# Nanobody against a Phreatobacter recombinase domain

An arginine stands out at this site: a long, positively charged side chain beside a mostly oily surface. The target is a recombinase domain-containing protein from Phreatobacter, possibly one domain of it, and the binder is a nanobody. Every structure and ranking here is computed; nobody has measured binding, so the outcomes are predictions.

Target sequence: MTSGKARDDNEMARALFDGFVDAILPVIRDYLAHGTRDHAAIAEAFNARGIPCWGRERWIATDIRMVLSHGQTRQQASTR

Starting nanobody: EVQLVESGGGLVQAGGSLRLSCVASGIIVSKSILAWYRQPPGNERDWVATIIVDLTNYADSVKGRFTVSRDNAKNTLYLQMNSLEPEDTATYYCWDLRRDIWGQGTLVTVSS

Structure prediction before any mutation:
Amino acid sequence: MTSGKARDDNEMARALFDGFVDAILPVIRDYLAHGTRDHAAIAEAFNARGIPCWGRERWIATDIRMVLSHGQTRQQASTR
Amino acid sequence: EVQLVESGGGLVQAGGSLRLSCVASGIIVSKSILAWYRQPPGNERDWVATIIVDLTNYADSVKGRFTVSRDNAKNTLYLQMNSLEPEDTATYYCWDLRRDIWGQGTLVTVSS
Repeated sequence: MTSGKARDDNEMARALFDGFVDAILPVIRDYLAHGTRDHAAIAEAFNARGIPCWGRERWIATDIRMVLSHGQTRQQASTR
Repeated sequence: EVQLVESGGGLVQAGGSLRLSCVASGIIVSKSILAWYRQPPGNERDWVATIIVDLTNYADSVKGRFTVSRDNAKNTLYLQMNSLEPEDTATYYCWDLRRDIWGQGTLVTVSS
């Protein structure tokens, strides 16, 4: 039964991460649309507003790019 | 339309505990970025805590004393406040970050 539990935990973690991306991606896109194009600047705005980062204590530019890349892949899949 | 309604505020003794609720409609709490802010009398609103999915972050002044949680079935966000101090006296607001929507606030008064 341990393999079933481990697989369930992995699927839960992916679902939670996907939910995190879905919730934060529109906020990132709003920043981009309003002229904040520097990913490091968006990351610092998130830190100043206390938005938690997935897997890290604070946001850096790499985290913004990762969310954008992941969100693009999910968005393309759903439009099919 | 989106609405947030806070409740649970009141008068509490220093060292006491209180749980605030924020009932949401028009959004799904588990899919939203939500925050608690507070406004001490005569002052500006200060950030308290933010939740996204299962991740939470807290202002240093409340870390270890306050806990954010939610009940997805009731579409409700909670703020559990322990070890309350007179400096925690404020109107507490729940906030939808993306939509910039605030509740009406609930007053917490901590007496010494």

Residue numbers simply count along each chain, so they are not standard antibody numbers. The arginine is the target's Arg49, at the end of a helix. Other target helices offer Leu16, Phe20, Ala23, Ile24 and Val27, and the loop after Arg49 runs from Gly50 to Trp54.

In the starting model, the nanobody's Ile33 (CDR1) meets Ala23 and Ile24. From CDR2, Thr50, Ile52, Val53, Leu55 and Asn57 cover Phe20, its neighbors and the loop, with Asn57 also hydrogen-bonding to the backbone of Gly50. From CDR3, Trp95 lies against Arg49, Leu97 against Val27 and Ile51, and Arg98 against Pro26 and Val27. Framework Trp47 touches Gly50.

Each round makes one swap in the best design so far.

## 1. Ile33 to Asn

Swapping Ile33 for Asn in CDR1 ranks worse than the starting design, which remains the best design so far. Ile33 rests on the target's Ala23 and Ile24, both oily. The new contacts cannot be modelled reliably, but a polar amide is probably a poor match for that surface.

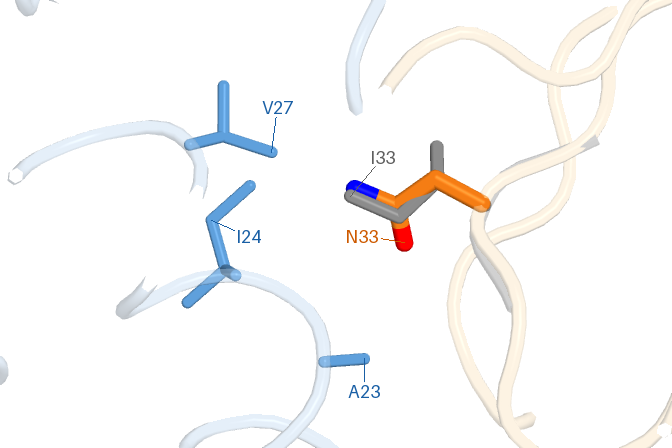
Ile33 to Asn, laid onto the earlier design's pose, with the old side chain gray, the new one orange and the target's Ala23, Ile24 and Val27 blue. In every panel, a dashed line is a polar contact in that particular model; the description keeps to bonds found in a majority of the models.

## 2. Leu55 to Val

With Leu55 to Val in CDR2, the predicted effect is negative, and the swap is dropped. Leu55 fills space against the target's Phe20, Pro52 and Trp54. Valine is still oily but shorter, so it may not fill that space as well; its own contacts are not clearly resolved.

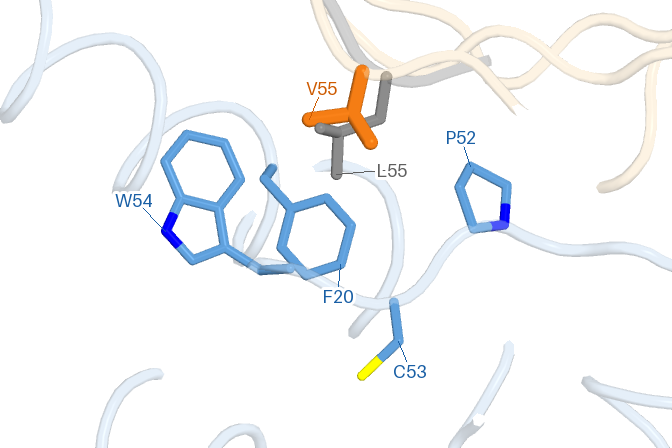
Leu55 to Val, with the target's Phe20, Pro52, Cys53 and Trp54.

## 3. Leu97 to Glu

The CDR3 swap Leu97 to Glu gives a poorer predicted binder, so the starting design stays in place. Leu97 sits against the target's Val27 and Ile51, with Arg49 nearby. A negative charge could in principle suit Arg49, but the model settles on no dependable placement for Glu97, and the contacts leave the reason open.

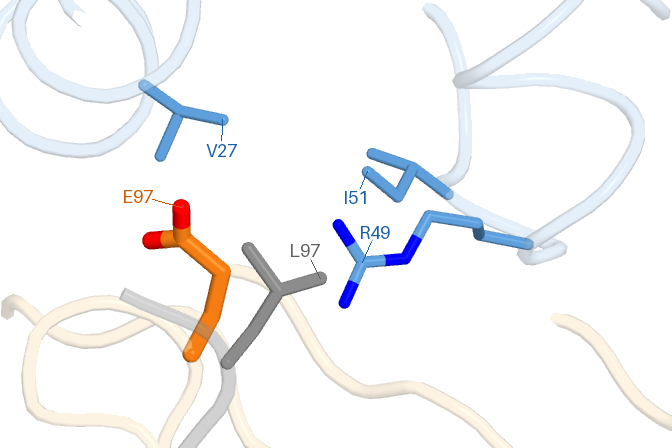
Leu97 to Glu, laid onto the earlier design's pose, with the target's Val27, Arg49 and Ile51.

## 4. Leu97 to Asp

Leu97 to Asp ranks better than the starting design and becomes the best design so far. The leucine's contacts with the target's Val27 and Ile51 give way to a salt bridge between Asp97 and Arg49. Opposite charges plausibly outweigh the lost oily contact. Asp is shorter than Glu, which may be why the two acids rank differently here.

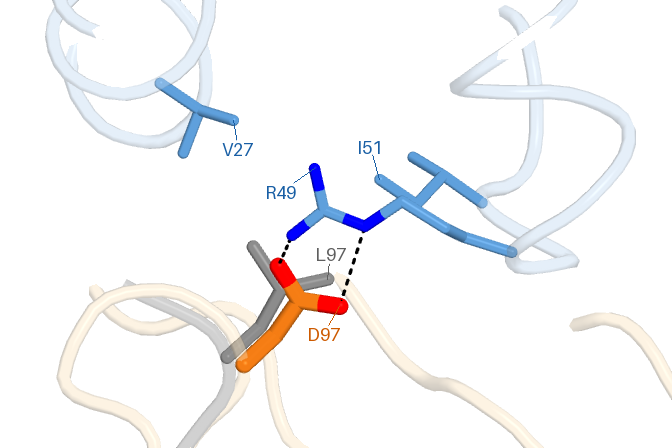
Leu97 to Asp, with the target's Val27, Arg49 and Ile51.

## 5. Ile33 to Tyr

Ile33 to Tyr, tried with Asp97 in place, ranks far worse and is not kept. In the best design so far, Ile33 contacts the target's Ile24. Tyrosine is much bulkier and carries a hydroxyl, so it may not fit this small oily spot; no trustworthy set of new contacts emerges.

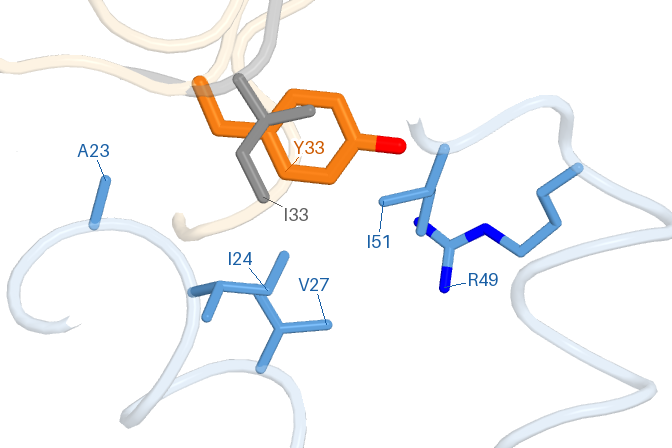
Ile33 to Tyr, with the target's Ala23, Ile24, Val27, Arg49 and Ile51.

## 6. Thr50 to Ala

For Thr50 to Ala, at the start of CDR2, the predicted effect is strongly negative, and Thr50 stays. Its modelled contact is with the target's Pro52. Alanine is smaller and has no hydroxyl, so it offers less to the loop, though losing one contact hardly accounts for so large a drop. The variant's interface remains uncertain.

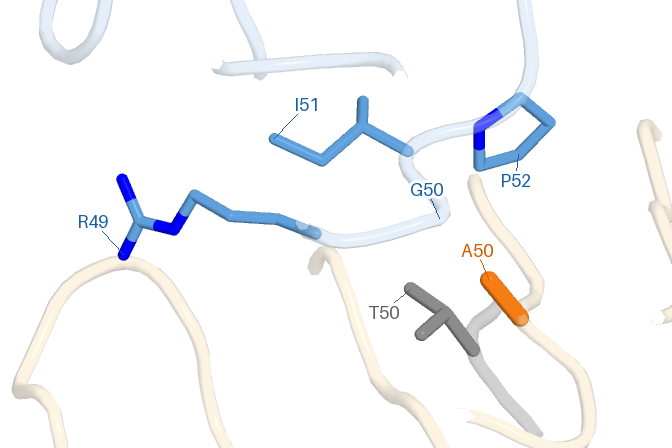
Thr50 to Ala, with the target's Arg49, Gly50, Ile51 and Pro52.

## 7. Asp97 to Ser

Asp97 to Ser is a far poorer predicted binder than the best design so far, which keeps its aspartate. Asp97 forms the salt bridge with the target's Arg49. Serine is polar but uncharged and cannot replace that pairing, which probably explains the loss, even though Ser97's own position is unclear.

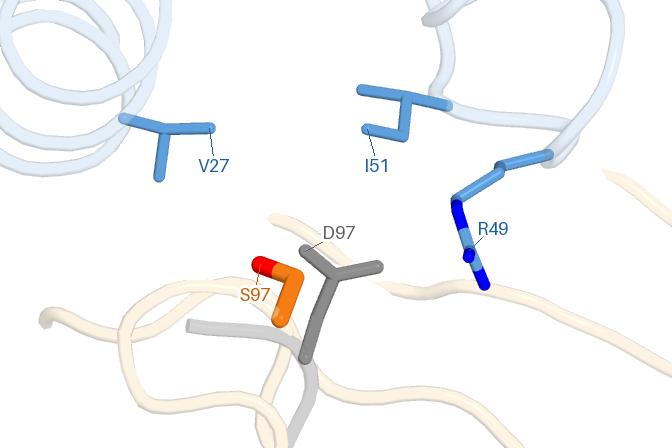
Asp97 to Ser, with the target's Val27, Arg49 and Ile51.

## 8. Ile52 to Val

Ile52 to Val in CDR2 ranks about level with the best design so far, and isoleucine is retained. Ile52 touches the target's Phe20, Ala23, Ile24 and Pro52; Val52 keeps all of these except Ala23. Both side chains are oily and close in size, which fits the near-tie.

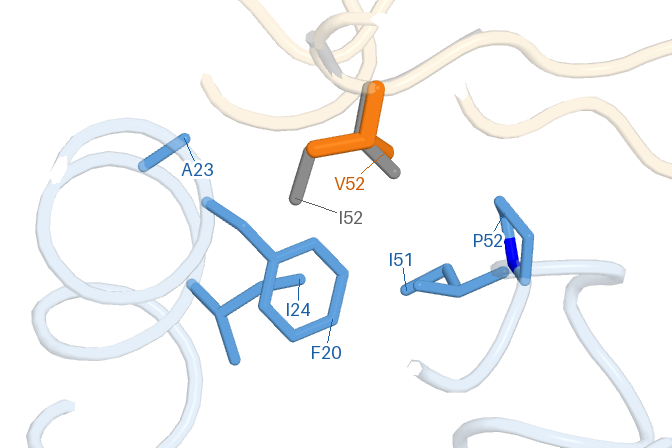
Ile52 to Val, with the target's Phe20, Ala23, Ile24, Ile51 and Pro52.

## 9. Asn57 to Phe

Swapping Asn57 for Phe, late in CDR2, ranks far worse, so the asparagine stays. Its side chain hydrogen-bonds to the backbone of the target's Gly50 and also lies against Pro52. Phenylalanine is larger and cannot make that hydrogen bond through its side chain, a likely reason for the fall. Where the ring would settle is unresolved.

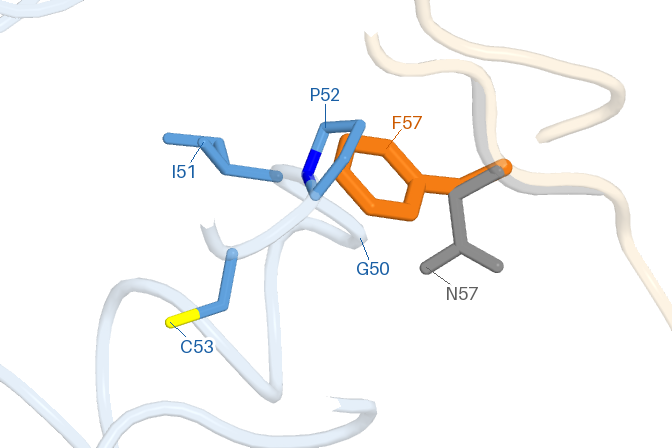
Asn57 to Phe, laid onto the earlier design's pose, with the target's Gly50, Ile51, Pro52 and Cys53.

## 10. Leu55 to Trp

Leu55 to Trp is a much poorer predicted binder and is set aside. The leucine contacts the target's Phe20, Pro52 and Trp54. Tryptophan is oily too, but far bulkier, and is perhaps too large for the space; the model does not place it with any certainty.

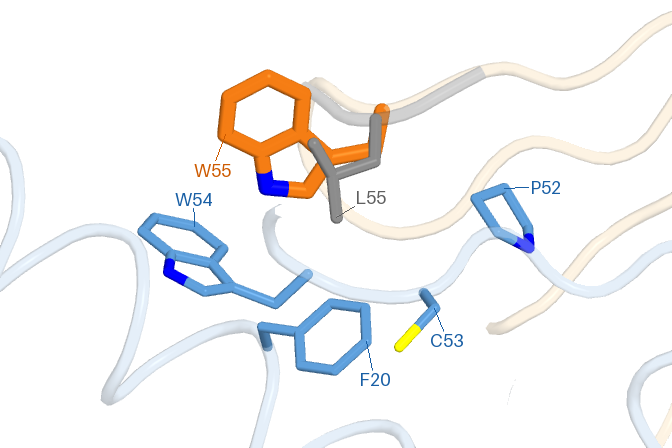
Leu55 to Trp, with the target's Phe20, Pro52, Cys53 and Trp54.

## 11. Val53 to Leu

The predicted effect of Val53 to Leu, also in CDR2, is negative, and the best design so far is unchanged. Val53 sits on the target's Gly19 and Phe20. Leucine is just as oily but slightly larger, so a tight fit may be the problem. Without a reliable view of Leu53, that is only a guess.

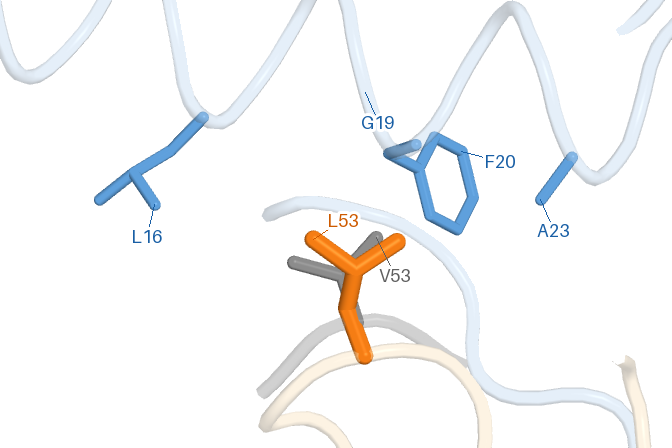
Val53 to Leu, with the target's Leu16, Gly19, Phe20 and Ala23.

## 12. Ile33 to Val

Ile33 to Val ranks worse, so isoleucine remains. Its contact with the target's Ile24 is replaced by only loose touches on Ala23, Ile24 and Val27, while the binder's Asn57 gains contact with Gly50. Valine is oily but smaller, and the weaker packing is a likely cause.

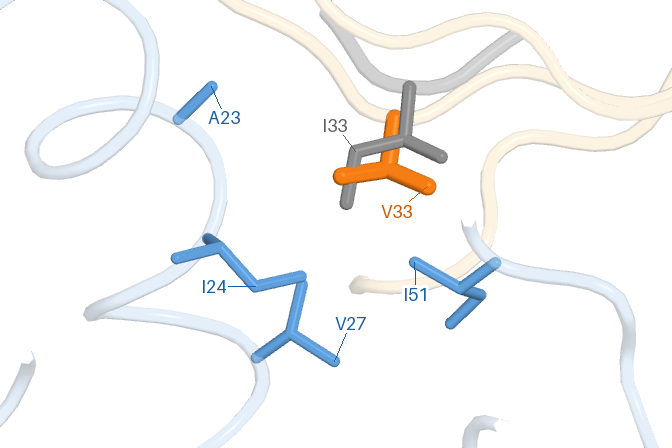
Ile33 to Val, with the target's Ala23, Ile24, Val27 and Ile51.

## 13. Ser32 to Ala

Ser32 to Ala, next door in CDR1, makes no clear difference to the ranking, and the serine is kept. Neither side chain has a lasting contact with the target. Losing a small hydroxyl that touches nothing there would be expected to matter little.

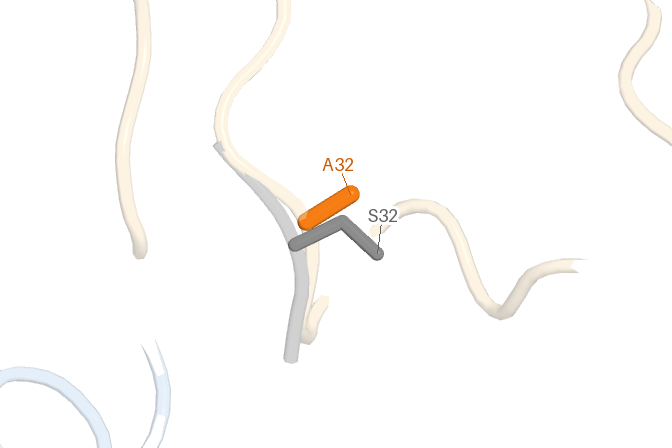
Ser32 to Ala, with no target residue close enough to be drawn.

## 14. Ile33 to Lys

Ile33 to Lys ranks far worse, and the best design so far carries on with isoleucine. The original side chain rests on the target's Ile24. Lysine brings a positive charge to an oily surface, which is probably unfavorable, and no dependable contacts can be assigned to it.

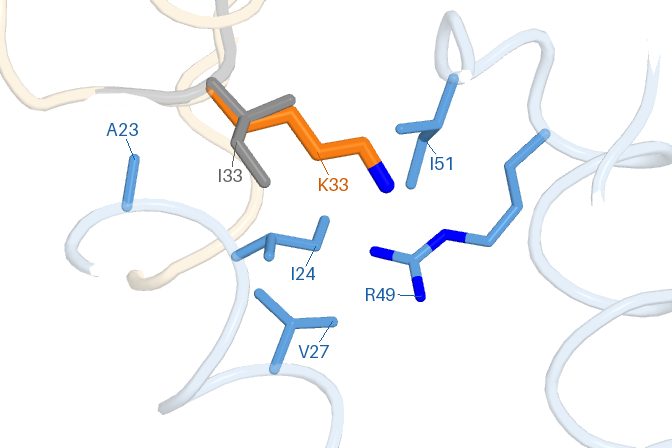
Ile33 to Lys, laid onto the earlier design's pose, with the target's Ala23, Ile24, Val27, Arg49 and Ile51.

## 15. Ile52 to Asn

With Ile52 to Asn, the predicted effect is heavily negative, and the swap goes no further. Ile52 covers the target's Phe20, Ala23, Ile24 and Pro52. Asparagine is polar where those neighbors are mostly oily, a plausible reason for the drop, although its modelled position is too uncertain to inspect.

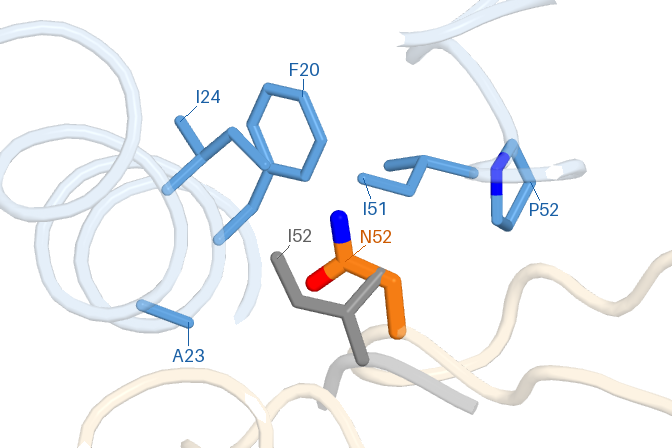
Ile52 to Asn, with the target's Phe20, Ala23, Ile24, Ile51 and Pro52.

## 16. Thr56 to Ile

Thr56 to Ile in CDR2 is a better predicted binder and becomes the best design so far, now carrying Asp97 and Ile56. Threonine and isoleucine alike only graze the target's Pro52. Elsewhere, the binder's Thr50 gains contact with Gly50. Isoleucine is the oilier side chain, but these small changes do not firmly explain the gain.

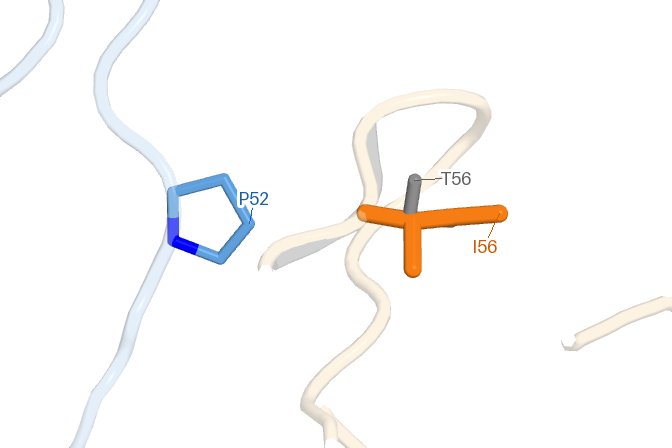
Thr56 to Ile, with the target's Pro52.

## 17. Asp97 to Gly

Asp97 to Gly ranks far worse, and Asp97 stays. The salt bridge with the target's Arg49 disappears, leaving a hydrogen bond from Gly97's backbone to Arg49. The binder's Thr50 also gains a hydrogen bond to Arg49's backbone, and Trp95 packs against Arg49. These gains evidently do not make up for the lost charge, the likeliest cause.

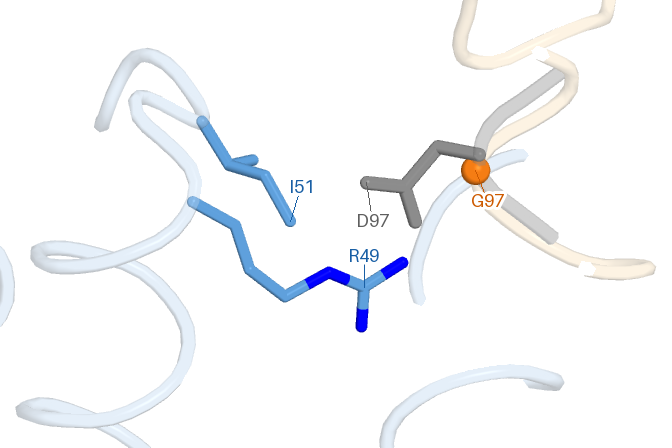
Asp97 to Gly, with the target's Arg49 and Ile51.

## 18. Trp95 to Gln

Trp95 to Gln in CDR3 ranks far better and is carried forward. In the best design so far, Trp95 has no lasting target contact, and neither does Gln95. The visible gain is a hydrogen bond from the binder's Thr50 to the backbone of Arg49. That may help, but the same bond appears in the poorly ranked Gly97 variant, so it cannot be the whole explanation.

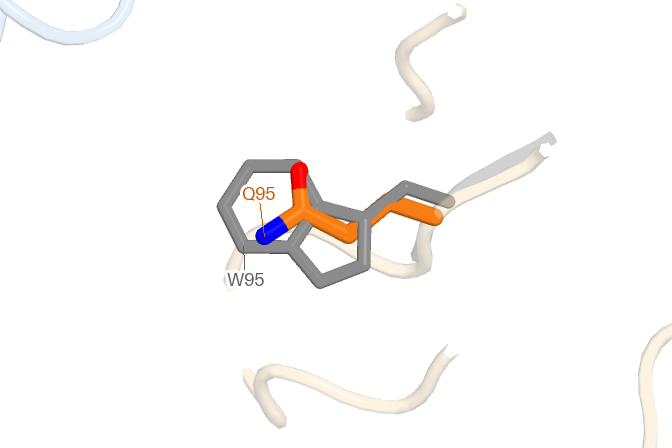
Trp95 to Gln, with no target residue close enough to be drawn.

## The overall best design

The last round gives the overall best design, which combines Leu97 to Asp, Thr56 to Ile and Trp95 to Gln. It ranks far better than the starting design, and its interface is modelled with confidence.

Final nanobody: EVQLVESGGGLVQAGGSLRLSCVASGIIVSKSILAWYRQPPGNERDWVATIIVDLINYADSVKGRFTVSRDNAKNTLYLQMNSLEPEDTATYYCQDDRRDIWGQGTLVTVSS

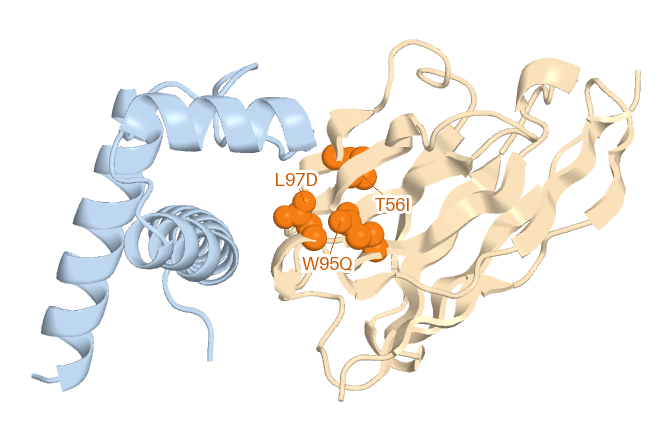
The whole final complex, with the target pale blue, the binder pale orange and the side chains that differ from the start shown as orange spheres.

## What this target wants from a binder

The predictions favor an oily CDR1 and CDR2 surface against the target's helices and loop. Position 33 favors isoleucine: smaller valine, bulky tyrosine, polar asparagine and charged lysine all rank lower. Position 52 accepts isoleucine or valine but not asparagine. Leucine suits position 55 better than valine or tryptophan, and valine suits position 53 better than leucine, so size matters as well as oiliness.

Polar groups pay off at particular places. Asn57 holds the backbone of Gly50, and phenylalanine is a poor replacement. Thr50 is preferred to alanine, and in the final model it reaches the backbone of Arg49.

Arg49 itself favors a short, negatively charged partner at position 97. Aspartate outranks leucine, serine and glycine; glutamate falls below leucine in the starting design, so charge alone does not seem to be enough. Arg98, never varied, lies against Pro26 and Val27 and pairs with Asp30 in the final model, which makes it sensible to keep.

Isoleucine at position 56 and glutamine at position 95 are also favored, but their contacts do not fully explain why. The swaps to avoid are polar or charged groups at position 33, asparagine at 52, oversized side chains at 33 and 55, and the loss of the negative charge at 97.